Interviewer: A phenylalanine on one of the target's helices lies against both CDR1 and CDR2 of the starting nanobody. The target is a LexA repressor DNA-binding domain-containing protein: MAQSTVRPKNYTDEMVTTMHTQYTANPTRETVDELAEQFGKSVRSIIAKLSREGIYVAQPRVTKTGEPVVRKAELVSQLNEHFGEEFPTLIKASKVDLQNLLDAIS

The nanobody starts as: QVKLEESGGGLVQAGRSLRLSCAASEHLSSFIFMGWFRQAPGKERESVAVITISGGRTSYADSVKGRFTISRDNAKKTLYLQMNSLKPEDTAVYYCAAVSLGDRLTWSWGQGTQVTVSS

Predicted starting complex, target first:
């Protein structure tokens, strides 16, 4: 056994268990920052590892008011679901008009 | 230019019924949606009932489900709202609206008809 080299894992099994438990309970940037500090790793390293574990949740993009960015196709899909009917031509309307329509009828 | 004219509003006792009508200046097939909206004093205008013109699918505010029925008669170019079991909280100005899509999404509105429900 004289030539065997034991390299420390970048993430131990205990660290991976802790990441899974803490992140799935609260999938936020604050949890990433806490894990980074706790493990002495960079935030980028934590995010990369969470991604490799298949549990990373990217933060949604938000408007100036903190609301999620919504695509026109998603707004049309919401209208289709609301009525149980397809409205393929509504994609031609502006995103603002589609949002106002959805707000008015909800 | 689309014109919408409401009628059938008035004063009615709680528990009674009214039927609102909205006469359109165009064939209803020009619209994707038509609906009834209402506004009580000091409140925001709210959706009451909406119908899809092509599929005839309907949507109702929770406060009116089971009491109000939206319908239309394509031959008469008319939208209806049957309002049963009226309550004082249904007191509002009721507006007919239609939505069309040409180059852009366009709303057309009636002038409104007053509905007053007394206890």
């Amino acid at each position: 056994m004289a030539q065997s080299t034991v390299r420390p894992k970048n993430y131990t099994d205990e660290m991976v268990t802790t990441m899974h438990t803490q992140y799935t309970a609260n999938p936020t940037r604050e949890t990433v920052d806490e894990l980074a500090e706790q493990f002495g790793k960079s935030v980028r390293s934590i995010i990369a590892k969470l991604s490799r574990e298949g549990i990373y949740v990217a933060q949604p993009r938000v408007t100036k008011t903190g609301e999620p960015v919504v695509r026109k196709a998603e707004l049309v899909s919401q209208l289709n679901e609301h009525f149980g009917e397809e409205f393929p031509t509504l994609i031609k309307a502006s995103k603002v008009d589609l949002q106002n329509l959805l707000d008015a009828i909800s | 230019q689309v014109k919408l004219e409401e009628s059938g509003g008035g004063l009615v006792q709680a528990g009674r019924s009214l039927r609102l009508s909205c006469a359109a200046s165009e064939h209803l097939s020009s619209f994707i949606f038509m609906g009834w909206f209402r506004q009580a004093p000091g409140k925001e205008r709210e959706s009451v009932a909406v119908i899809t013109i092509s599929g005839g699918r309907t949507s109702y505010a929770d406060s009116v489900k089971g009491r109000f029925t939206i319908s239309r008669d394509n031959a008469k170019k008319t939208l209806y709202l049957q309002m049963n079991s009226l309550k004082p909280e249904d007191t509002a100005v009721y507006y007919c609206a239609a939505v069309s899509l040409g180059d852009r999404l366009t709303w057309s509105w009636g002038q409104g008809t007053q509905v007053t429900v007394s206890s």

Which phenylalanine is it?

Designer: Target F83, just ahead of a loop bearing G84, E85 and F87. Numbering is sequential along each chain, with no antibody scheme. All structures and binding outcomes here are computed, not measured.

Interviewer: In the binder's CDR2, R57 rests against target F83 and E85 and hydrogen-bonds to the G84 backbone. What does R57I do?

Designer: The predicted effect is strongly negative, and no reliable pose emerges. Isoleucine cannot hydrogen-bond through its side chain, which probably matters beside this polar loop.

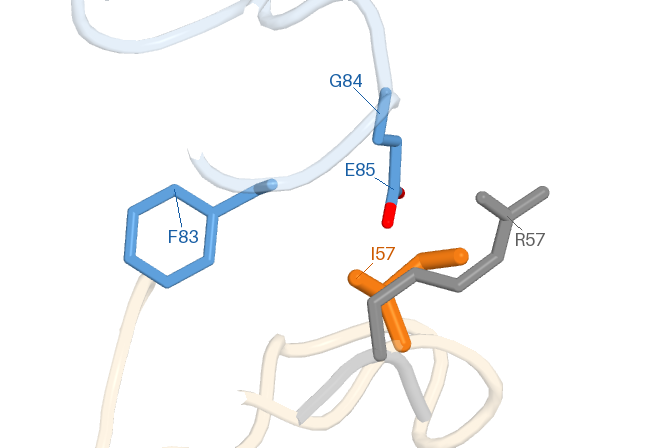
R57I near target F83, G84 and E85, with the old side chain gray, the new one orange and target residues blue. The close-ups each come from a single predicted structure, whose polar contacts are dashed; the text follows the consensus of the predictions, so the two can differ.

Interviewer: Binder F33, in CDR1, nestles among target F83, F87, L90 and L101. How about F33I?

Designer: It has a large negative predicted effect, leaving the placement uncertain. Isoleucine is hydrophobic too, but may be too small to span that patch.

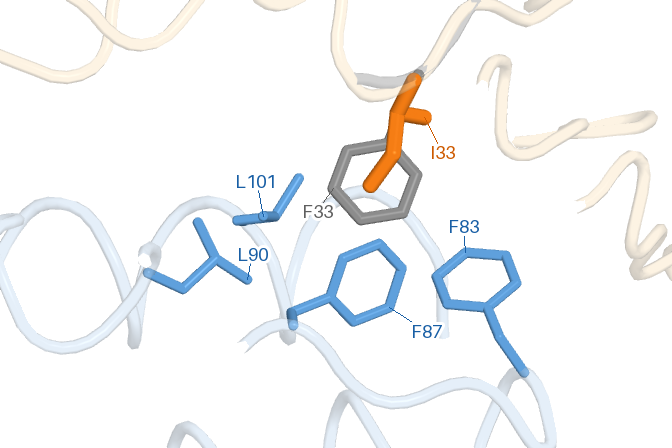
F33I with target F83, F87, L90 and L101.

Interviewer: T52, in CDR2, touches target F83, E85 and F87 and hydrogen-bonds to E85. And T52F?

Designer: Sharply negative in the prediction, with no dependable pose. The ring removes the hydroxyl that can bond to E85, and might also crowd the site.

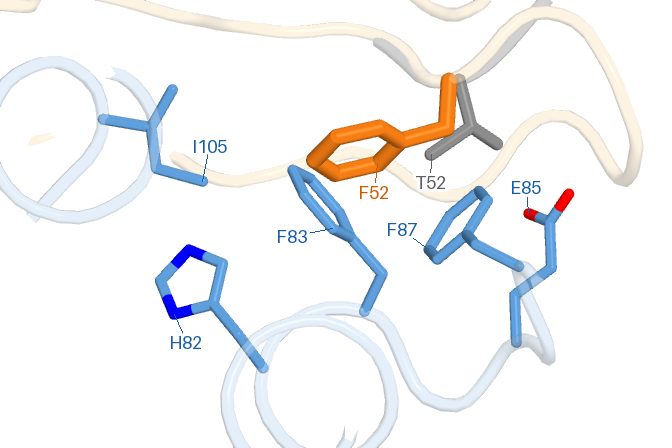
T52F laid onto the earlier pose, with target H82, F83, E85, F87 and I105.

Interviewer: CDR3's W107 lies on target L101 and A104. What comes of W107F?

Designer: The predicted effect is heavily negative, and the complex is unresolved. A single ring presumably covers less of that helix than tryptophan does.

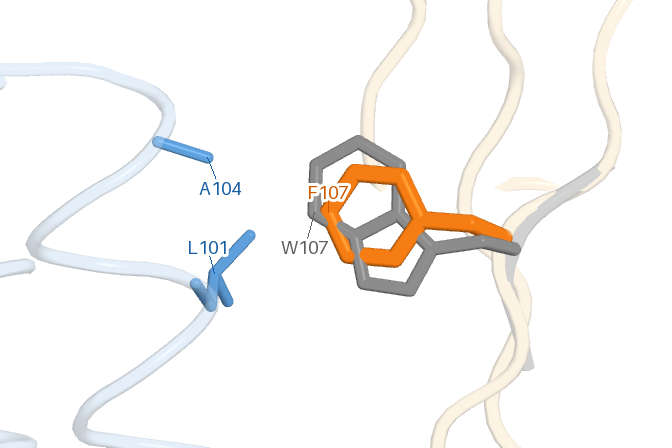
W107F laid onto the earlier pose, with target L101 and A104.

Interviewer: What about I32V, where the CDR1 isoleucine leans on target F87?

Designer: That substitution is predicted to have a negative effect. Valine still reaches F87, so the contacts don't explain it, though one less carbon could mean a looser fit.

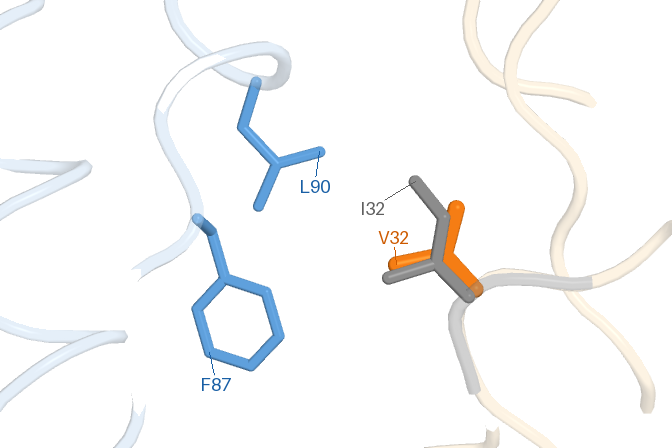
I32V with target F87 and L90.

Interviewer: Back to T52, against target F83, E85 and F87. How does T52V fare?

Designer: Its predicted effect is very negative, with no trustworthy pose. Valine is nearly threonine's shape, with a methyl replacing the hydroxyl. Together with T52F, this suggests that the hydrogen bond to E85 matters, whatever the side chain's size.

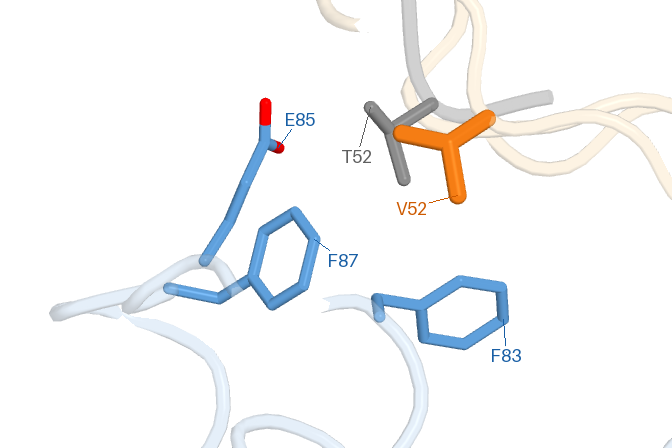
T52V with target F83, E85 and F87.

Interviewer: And R57L, replacing the arginine that meets target F83, G84 and E85?

Designer: The prediction shows a large negative effect and no settled placement. Leucine branches differently from isoleucine yet fares similarly, which points to their shared lack of a polar group.

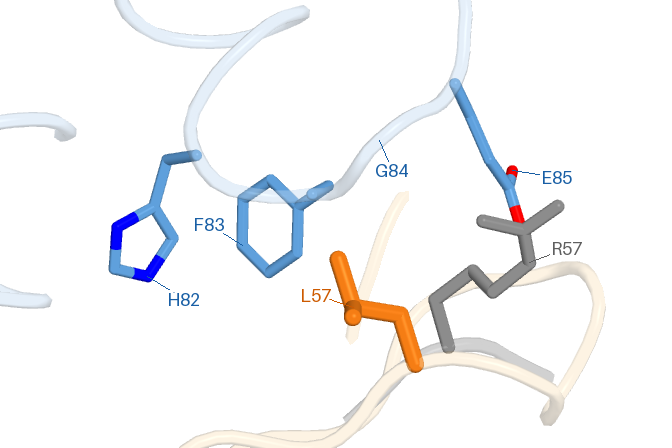
R57L with target H82, F83, G84 and E85.

Interviewer: The binder has its own L101, in CDR3, touching target T89 and L90. What happens with L101H?

Designer: The predicted effect is negative. Histidine only grazes T89 and loses L90, although binder L105 now reaches L90. A polar ring seems a poor substitute for leucine there.

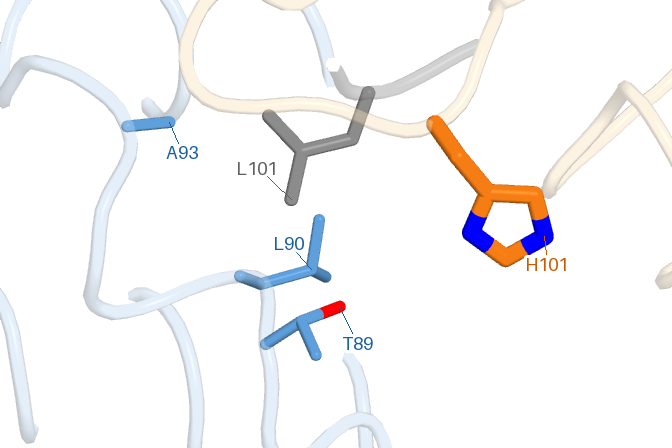
Binder L101H with target T89, L90 and A93.

Interviewer: V50, in CDR2, sits against target F83 and I105. What of V50P?

Designer: It comes out negative in the prediction. Proline keeps both contacts, but binder I32 loses target F87. Proline's constrained backbone may shift the neighbouring loops.

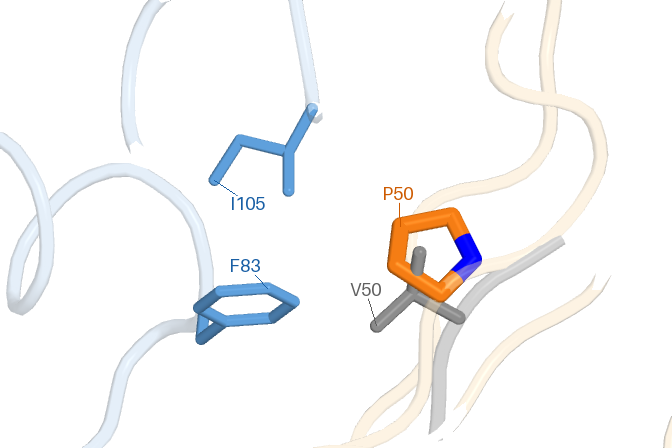
V50P with target F83 and I105, the old binder laid onto the new pose.

Interviewer: CDR3's L105 contacts target A93 and D97. How does L105M compare with the running best?

Designer: The effect is predicted to be negative. Methionine keeps D97 but trades A93 for target L101, and binder I32 again parts from F87. The longer, flexible chain may seat the binder differently.

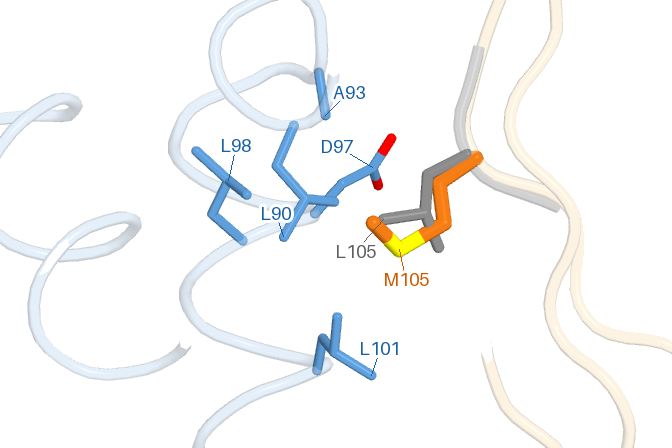
L105M with target L90, A93, D97, L98 and L101.

Interviewer: S59, in CDR2, hydrogen-bonds to target H82 and touches both it and F83. What does S59N give?

Designer: A strongly negative predicted effect, without a credible pose. Asparagine can hydrogen-bond too, but its larger amide may not fit where the hydroxyl does.

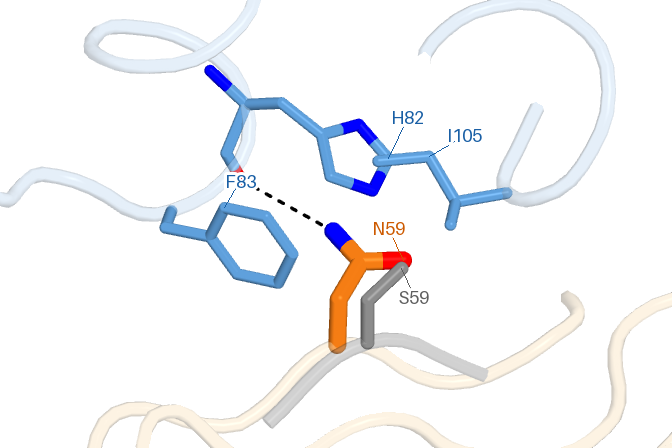
S59N with target H82, F83 and I105.

Interviewer: Returning to W107, over target L101 and A104, what about W107V?

Designer: The predicted effect is steeply negative, and the binder finds no clear position. Both smaller replacements fare poorly, so tryptophan's broad surface is probably what counts.

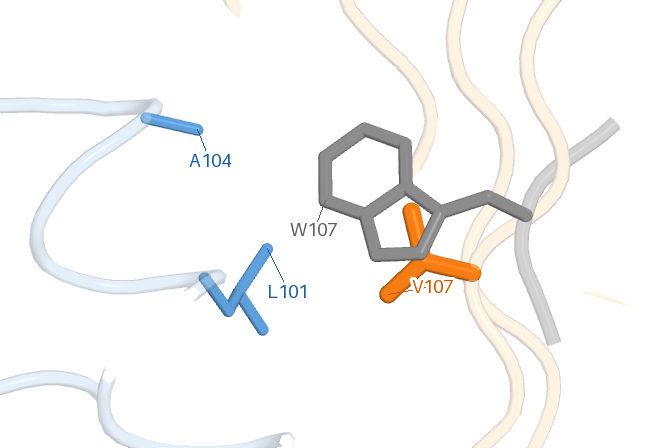
W107V with target L101 and A104.

Interviewer: F33H puts a different ring among target F83, F87, L90 and L101. What follows?

Designer: A large negative effect is predicted, with no convincing pose. Histidine is aromatic but smaller and more polar. With F33I, this suggests the patch needs both size and hydrophobicity.

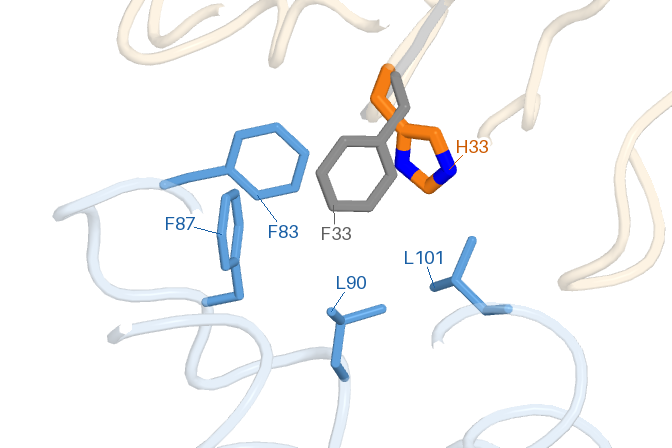
F33H laid onto the earlier pose, with target F83, F87, L90 and L101.

Interviewer: What about R57N, at the arginine lying on target F83 and E85 and bonded to the G84 backbone?

Designer: The predicted effect is positive, and this design becomes the running best. Asparagine keeps F83 and hydrogen-bonds to E85 instead of G84, while binder L101 gains target A93. Arginine and asparagine can both donate hydrogen bonds to this loop, unlike isoleucine and leucine, and the shorter donor may fit more neatly.

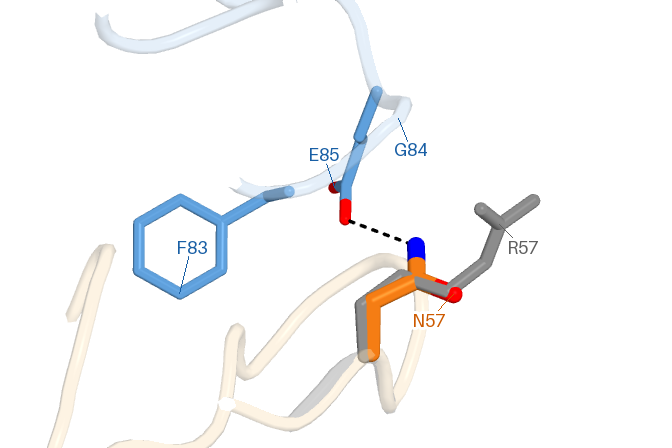
R57N with target F83, G84 and E85.

Interviewer: With N57 carried forward, take CDR2's G55, whose backbone hydrogen-bonds to target E85. What does G55N do?

Designer: Against the running best, the predicted effect is strongly negative, and the pose is indeterminate. Glycine may permit a tight turn that aims the backbone at E85 and leaves little room for a side chain.

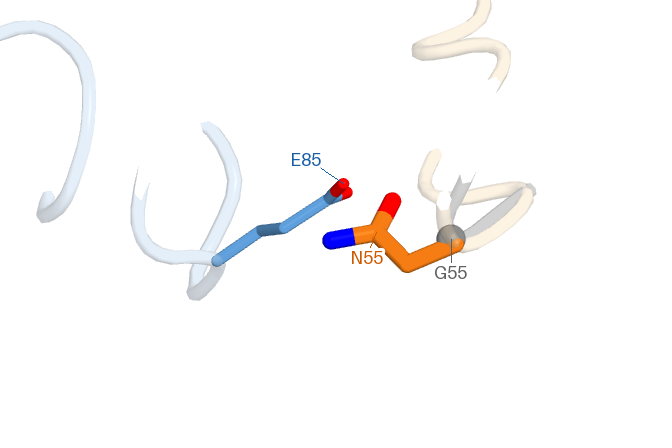
G55N laid onto the earlier pose, with target E85.

Interviewer: Next door, S54 only brushes target E85. And S54R?

Designer: It has a positive predicted effect and joins N57 in the running best. Arginine also makes only glancing contact with E85, so the contacts don't explain the gain. Attraction between opposite charges is one possibility.

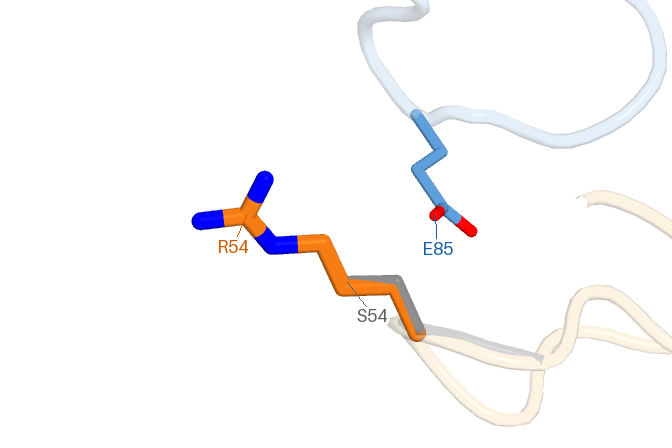
S54R with target E85.

Interviewer: Which design is best overall?

Designer: The one carrying S54R/R57N. Its predicted advantage over the start is large, though confidence in the modelled interface is moderate. Its sequence is: QVKLEESGGGLVQAGRSLRLSCAASEHLSSFIFMGWFRQAPGKERESVAVITIRGGNTSYADSVKGRFTISRDNAKKTLYLQMNSLKPEDTAVYYCAAVSLGDRLTWSWGQGTQVTVSS

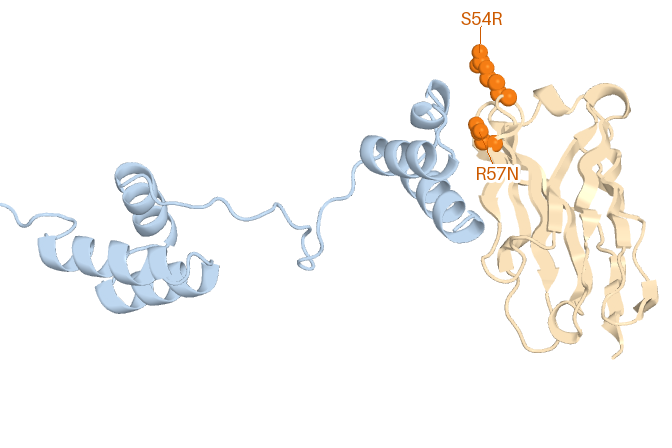
The whole final complex, target pale blue and binder pale orange, with the changed side chains at 54 and 57 as orange spheres.

Interviewer: So what does this target want from a binder?

Designer: The predictions favor close hydrophobic packing with well-placed polar groups beside it. Binder F33 covers target F83, F87, L90 and L101, helped by I32 and V50. In CDR3, W107 covers target L101 and A104, while leucines at 101 and 105 line the stretch from T89 to D97. Framework F37 and S47 touch target A104 and I105, but remain untested.

On the polar side, target E85 is best served by the binder's T52 hydroxyl, G55 backbone and N57 amide, with arginine nearby at 54. Target H82 suits the small hydroxyl of S59.

The predictions argue against shrinking the binder's 32, 33 or 107, putting histidine at 33 or 101, proline at 50 or methionine at 105, enlarging 55 or 59, and placing purely hydrophobic side chains at 52 or 57.